# Editing a minibinder against a MarR family regulator

The target is a MarR family transcriptional regulator from Burkholderiaceae.

Target sequence: MQIMSGESLRPTFCDVPFEADGFRTMQSVQLMIRNVVNQRMLIALGVQFSQGSALVHLARSDTMSCQALANLLGCGTSRLTRLAQDLERRALIVRRRNGQDRRALDLSLTSRGMEIAERVPFVVSEAEQVVLGRLSMEERMILKRFLQRILREIDA

Starting binder: DDDDDDSEFILFFVVVIVPTQEEAEEIVEDLSSGGGGDGDDEDAEEAQELFEEFEQALENLVESVKNGDDSWTLLAQADFAQDVYDDLENLENN

The predicted pose of the binder on its target:
């Protein structure tokens, strides 16, 4: 048994109070939701959610640089570049040199990419119904209000 | 009706991913202190790089919340943060 410093201030999962069990439940539900979304996206559209989300953002703008899309998605340019290469390999986007800076690449959707992008919100809405459809409208409103209260801490 | 765009589904993703930073810190600490085998320094460096990427993703998400960015932007950022966390978690499990 070792008790040498204050570095053991965090309890293990086995020792956590009831409130921490609630947080683990929330984590489990979030992962289940994410899995449902990805599975429905793959089955219906043949893309993962991250790919579909990128296509949605490109559909909202005619042309976007890799850097601008990376900023919107909150990811690093290296990770965005790999995503863009995969989308191009699937013929969902095209990359072309920027007219102002020929070292920069602009992204735009192909016709097939646009077709998929237009369907993404409906597939996500269906996944939402699968997960939350067991809750009543009143329960969903209450859940939304609790989550909004928690989010105010992030904003503060 | 703009409030209807902030579905419980999206808010749930955002609320859960931000506190996950503490779990990510524990993974990096574990990988940095677990020396004793080949490749430990490479794992620790990769873990630190992934952790920094995760922190940046969370900062971007928090900024988007403060800016009032739309639900699609928030969902995409939370999903990418989770992707980075998954990579960090996979590194620990290997």
């Amino acid at each position: 048994m070792q008790i040498m410093s204050g570095e053991s201030l965090r309890p293990t999962f086995c020792d956590v109070p009831f409130e921490a069990d609630g947080f683990r439940t929330m984590q489990s539900v979030q992962l289940m939701i994410r899995n449902v979304v990805n599975q429905r996206m793959l089955i219906a559209l043949g893309v993962q959610f991250s790919q579909g989300s990128a296509l949605v953002h490109l559909a909202r703008s005619d042309t976007m640089s890799c850097q601008a899309l990376a900023n919107l998605l909150g990811c690093g340019t290296s990770r965005l570049t790999r995503l863009a290469q995969d989308l191009e390999r699937r013929a969902l986007i095209v990359r072309r040199r920027n007219g102002q800076d020929r070292r920069a690449l602009d992204l735009s959707l192909t016709s097939r990419g646009m077709e998929i992008a237009e369907r993404v919100p409906f597939v996500v809405s269906e996944a939402e119904q699968v997960v939350l459809g067991r809750l009543s409208m009143e329960e969903r409103m209450i859940l939304k209000r609790f989550l909004q209260r928690i989010l105010r801490e992030i904003d503060a | 009706d703009d409030d209807d765009d902030d579905s419980e589904f999206i808010l749930f993703f955002v609320v859960v991913i931000v506190p996950t930073q503490e779990e990510a810190e524990e993974i990096v600490e574990d990988l940095s202190s677990g020396g004793g085998g080949d490749g430990d320094d490479e794992d620790a460096e990769e873990a630190q790089e992934l952790f920094e990427e995760f922190e940046q993703a969370l900062e971007n998400l928090v900024e988007s919340v403060k800016n009032g960015d739309d639900s699609w932007t928030l969902l995409a950022q939370a999903d990418f943060a989770q992707d980075v966390y998954d990579d960090l978690e996979n590194l620990e499990n290997n």

All structures and binding effects described here are computed, not measured.

## Trial 1: V15F/T73Y/D83T/D87E

Q: The starting binder is the first template, the best design so far. Its V15 (helix 1) rests on target L147, I150 and L151. In helix 3, T73 grazes target H57 and L72, while D83 and D87 form salt bridges with target R34 and R79, respectively. What do these edits do?

A: Computed binding goes down sharply, and the template stays. No reliable pose emerges, so crowding at position 15 and a lost salt bridge are only guesses.

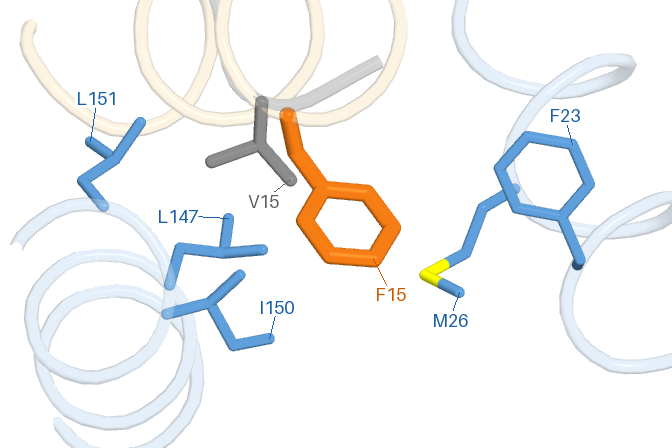
V15F near target L147, I150 and L151, with the old side chain gray, the new one orange and target residues blue. These views use one predicted model apiece and draw its polar contacts as dashes; the description keeps to bonds found in a majority of the models.

## Trial 2: F9M/E53P/A76D/D83N

Q: Binder F9 (helix 1) lies against target I33, V37, V124 and E128, and E53 (helix 2) pairs with target R79. In helix 3, A76 brushes target S53, H57 and L73, and D83 pairs with target R34. How does the variant fare?

A: It is a far poorer predicted binder and is dropped. Its placement is uncertain, but proline may disrupt helix 2, and both arginines lose an acidic partner.

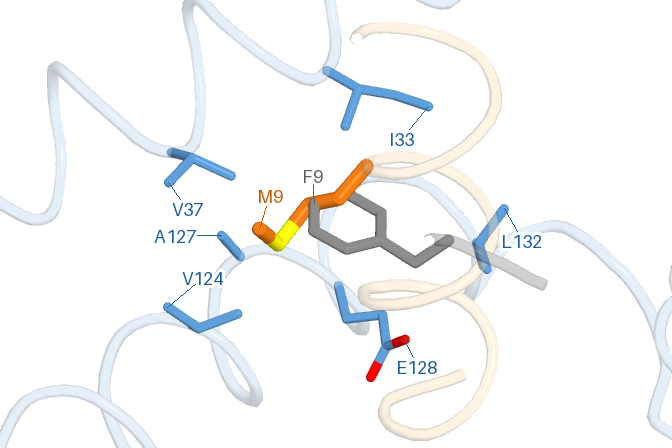
F9M, laid onto the earlier design's pose, near target I33, V37 and V124.

## Trial 3: F13Q/V18I

Q: In binder helix 1, F13 contacts target Q30, I33 and R34, and V18 contacts target I154. What follows from these edits?

A: Predicted affinity is higher, making this the template. Q13 hydrogen-bonds to target Q30, and I18 still meets target I154. An amide may suit the polar Q30/R34 surface better than a ring, though neither edit is isolated.

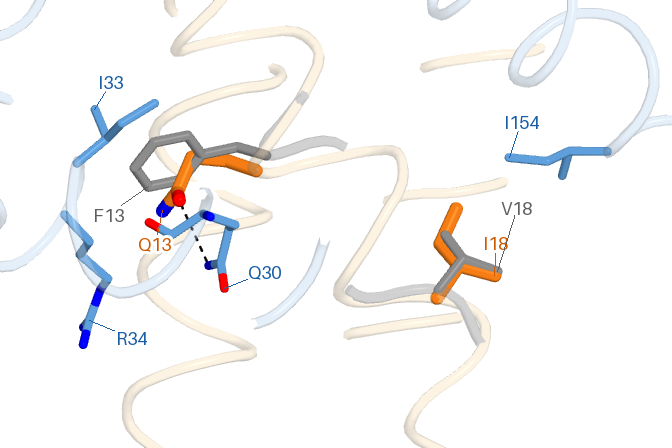
F13Q and V18I with target Q30, I33, R34 and I154.

## Trial 4: F9H/F12A/V62F/D70K

Q: Binder F9 and F12 (helix 1) cover target nonpolar residues including I33, V37, M26 and L147. V62 (helix 2) has no lasting contact, and loop D70 pairs with target R60. What happens?

A: The edits are predicted to impair binding and are discarded. H9 loses target V37 and V124, A12 hardly reaches the target, and K70 cannot pair with R60. Lost packing probably outweighs F62's new contact with target I154.

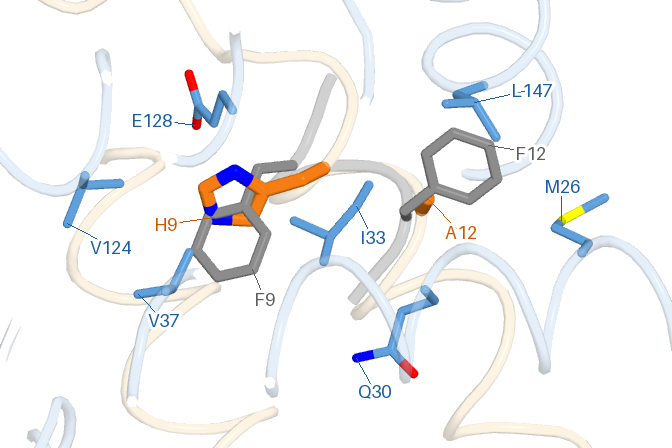
F9H and F12A near target M26, I33, V37 and L147.

## Trial 5: V15W/L75W

Q: Binder V15 (helix 1) sits on target L147, I150 and L151, and L75 (helix 3) on target F49. How do tryptophans fare?

A: Computed binding goes down, and the template stands. The binder shifts: W75 adds target V37 and V124, but W15 only skims target L151 and I154. As with V15F, a ring may be too bulky there.

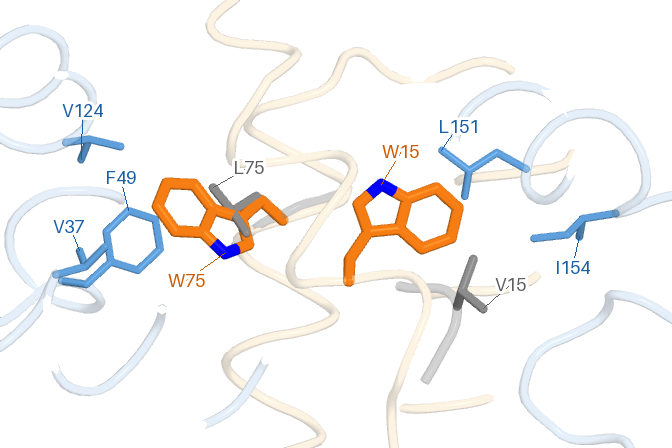
V15W and L75W near target F49 and L151, with the old binder laid onto the new pose.

## Trial 6: F12I/W72L

Q: Binder F12 (helix 1) touches target M26, V29, Q30, L143 and L147, while W72 (helix 3) covers target F49, V56, V120 and P121. What do smaller side chains do?

A: Predicted affinity is lower, so the template stays. I12 keeps only target Q30 and L147. L72 meets target P121 and V124 but leaves F49, V56 and V120, a patch that may need a ring.

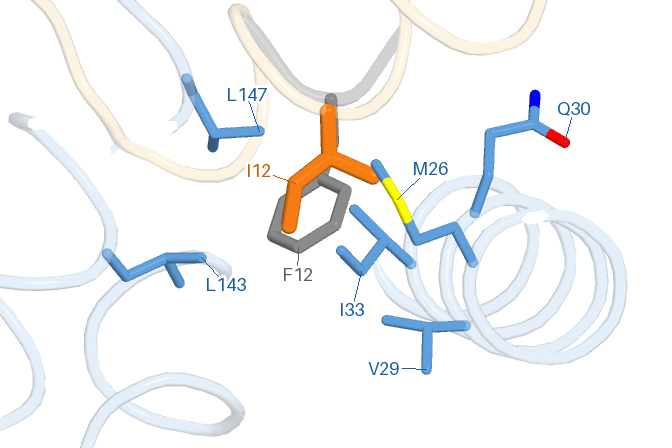
F12I among target M26, V29, Q30 and L147.

## Trial 7: F9L/V62R

Q: Binder F9 (helix 1) spans target I33, R34, V37, V124 and E128, while V62 (helix 2) makes no persistent contact. What is the effect?

A: This is a poorer predicted binder and is set aside. L9 retains only target V124 and E128, and R62 just brushes target I154 and D155. Leucine seems too small for this site.

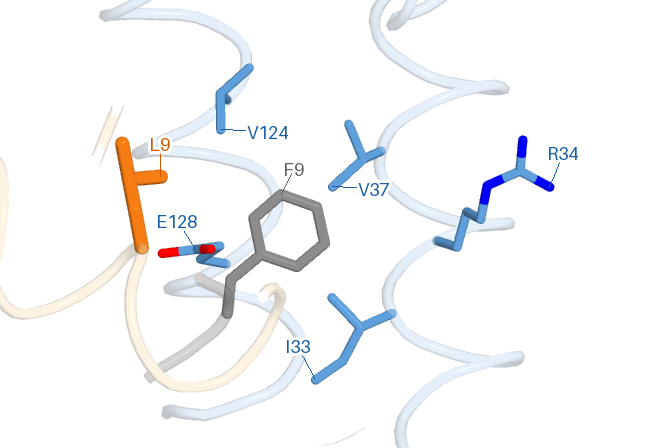
F9L beside target I33, V37, V124 and E128.

## Trial 8: D5G/E59D

Q: Binder loop residue D5 grazes target K144, and E59 (helix 2) has no regular partner. What changes?

A: Computed binding is about the same, and the template is kept. Neither new residue holds a contact, suggesting both positions are peripheral.

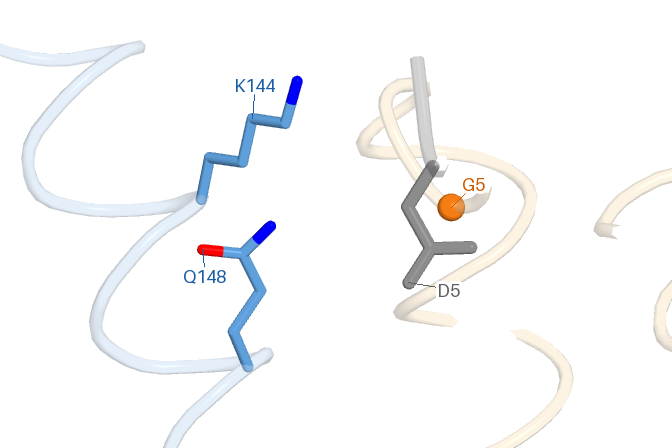
D5G near target K144 and Q148.

## Trial 9: D6I/F12I/A57S/D83E

Q: Binder D6 (loop) and A57 (helix 2) lightly touch target K144 and G74, respectively. F12 (helix 1) reaches from target M26 to L147, and D83 (helix 3) pairs with target R34. How does this combination do?

A: It is predicted to improve binding and becomes the template. I12 meets target Q30, I33 and L147, while I6, S57 and E83 touch only lightly. Binder F9 gains target L132, and F80 gains target S50 and L73, which may help. F12I's success in this company points toward W72L as trial 6's problem.

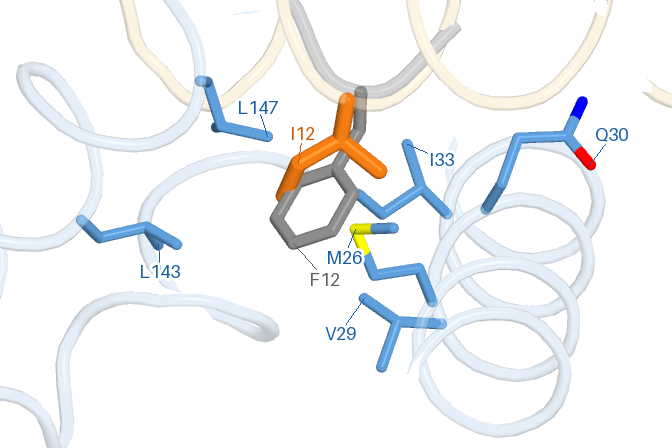
F12I with target Q30, I33 and L147.

## Trial 10: F9Y/Q77H/V84E/D86W

Q: Binder F9 (helix 1) now also reaches target A127 and L132. In helix 3, Q77 hydrogen-bonds to target L72's backbone, V84 leans on target R79, and D86 pairs with target R34. What results?

A: Predicted affinity is much lower, and the template stays. H77 keeps the hydrogen bond and E84 pairs with R79, but Y9 loses A127 and L132, and W86 gives up the R34 salt bridge. Either loss could contribute.

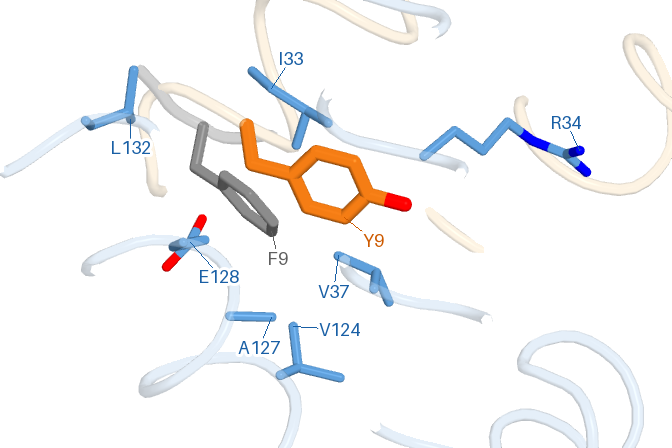
F9Y near target I33, V37, A127 and L132.

## Trial 11: Q13I/E83Y

Q: Binder Q13 (helix 1) hydrogen-bonds to target Q30, and E83 (helix 3) skims target R34, S50 and R79. What do less polar replacements do?

A: Computed binding goes down, so neither is kept. I13 contacts target Q30 and I33 without the hydrogen bond, and Y83 makes only glancing contact. Both sites probably favor polar partners.

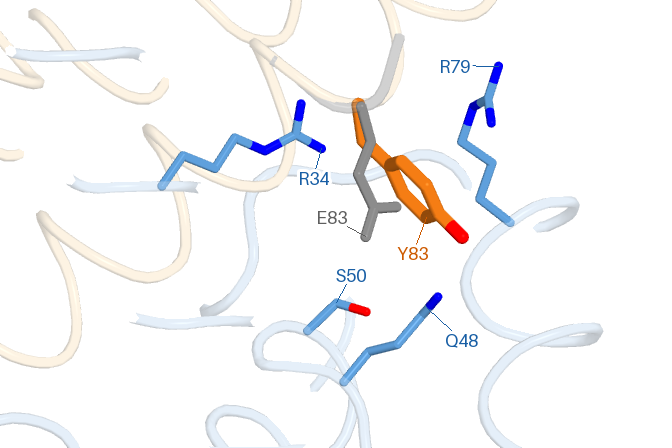
E83Y near target R34, Q48, S50 and R79.

## Trial 12: E8Q/I18A

Q: In binder helix 1, E8 pairs with target R140 and lies against target L132, L143 and K144, close to the like-charged E128. I18 touches target I154. What is the outcome?

A: The pair is predicted to impair binding and is dropped. Q8 trades the salt bridge for a hydrogen bond to R140's backbone, and A18 offers I154 less surface. Relieving the repulsion apparently does not compensate.

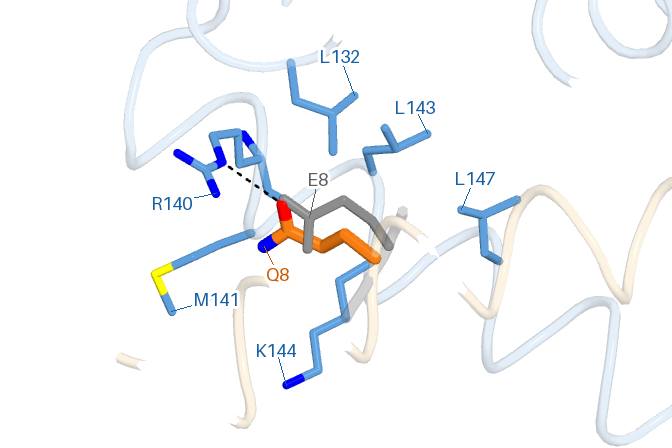
E8Q near target R140, L143 and K144.

## Trial 13: V15I/P19V/W72F/F80T

Q: In binder helix 1, V15 contacts target L147 and I150, and P19 target F23. In helix 3, W72 covers the target's F49/V56/V120 patch, and F80 meets target S50, L73, C75 and R79. What happens?

A: Predicted affinity is essentially unchanged, as is the template. I15 adds target M26 and L151, V19 adds target I154, and F72 holds the patch. T80 hydrogen-bonds to L73's backbone but loses S50 and R79. Gains and losses may cancel.

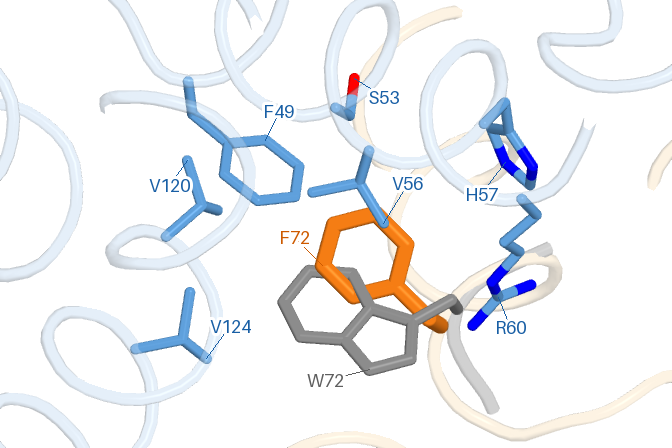
W72F with target F49, S53, V56 and V120.

## Trial 14: D70H/W72F

Q: Binder loop residue D70 pairs with target R60, and W72 (helix 3) touches target F49, V56, V120, P121 and V124. How do these edits fare together?

A: The variant is a better predicted binder and becomes the template. H70 only grazes R60, so that salt bridge looks dispensable. F72 exchanges P121 and V124 for target S53 and H57, perhaps fitting more snugly, though the credit cannot be divided.

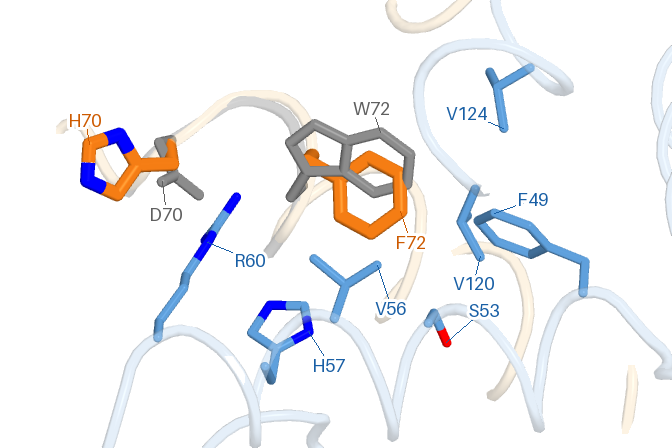
W72F and D70H near target F49, V56, H57 and R60.

## Trial 15: D2F/E23Y/E53K/D79Q

Q: Binder D2 (loop) has no lasting contact, and E23 (helix 1) brushes target Q27. E53 (helix 2) pairs with target R79 and hydrogen-bonds to target G76's backbone. D79 (helix 3) pairs with target R34. What do the edits do?

A: Computed binding goes down steeply, and the template stays. F2 finds no partner and Y23 meets target F23, while K53 loses contact and Q79 keeps only target F49. The lost salt bridges are the likeliest cause.

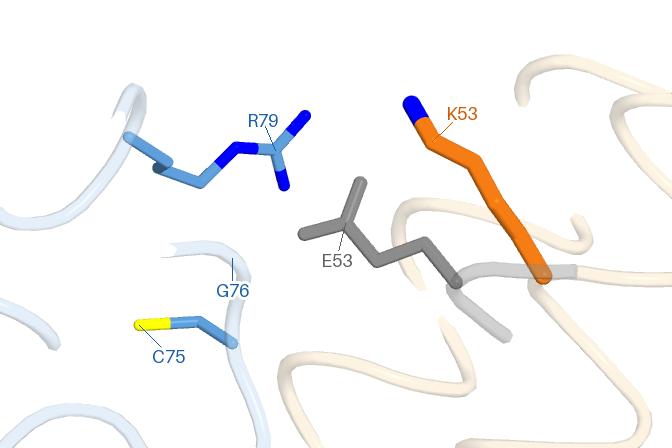
E53K near target C75, G76 and R79.

## What this target wants

The best design, from trial 14, carries D6I/F12I/F13Q/V18I/A57S/D70H/W72F/D83E and is a far better predicted binder than the start.

Final binder: DDDDDISEFILIQVVVIIPTQEEAEEIVEDLSSGGGGDGDDEDAEEAQELFEEFEQSLENLVESVKNGDHSFTLLAQADFAQEVYDDLENLENN

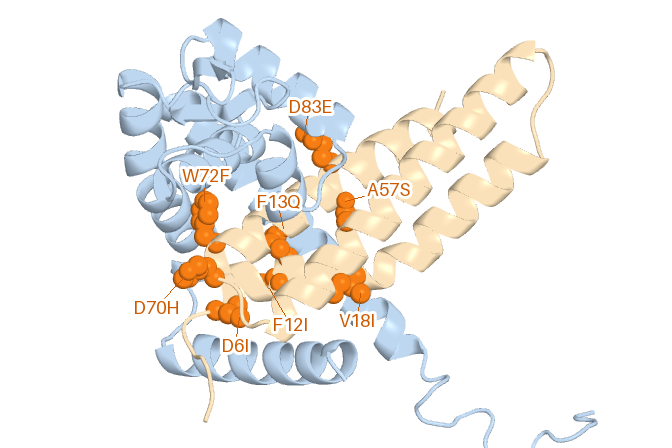
The final complex, with the target pale blue, the binder pale orange and side chains that differ from the start as orange spheres.

Because edits came in groups, each preference is an inference. On binder helix 1, the predictions favor nonpolar packing: phenylalanine at 9 against target I33 and V37, isoleucine at 12 and valine or isoleucine at 15 against target L147, and isoleucine at 18 against target I154. Glutamine at 13 suits target Q30. On helix 3, they favor a ring at 72 over target F49, V56 and V120, with phenylalanine in the best design.

They also favor acids facing the target's arginines: binder E8 for R140, D79 and D86 for R34, and E53, E83 and D87 for R79. They disfavor removing those charges, replacing F9, and placing a ring at 15, alanine at 12 or leucine at 72.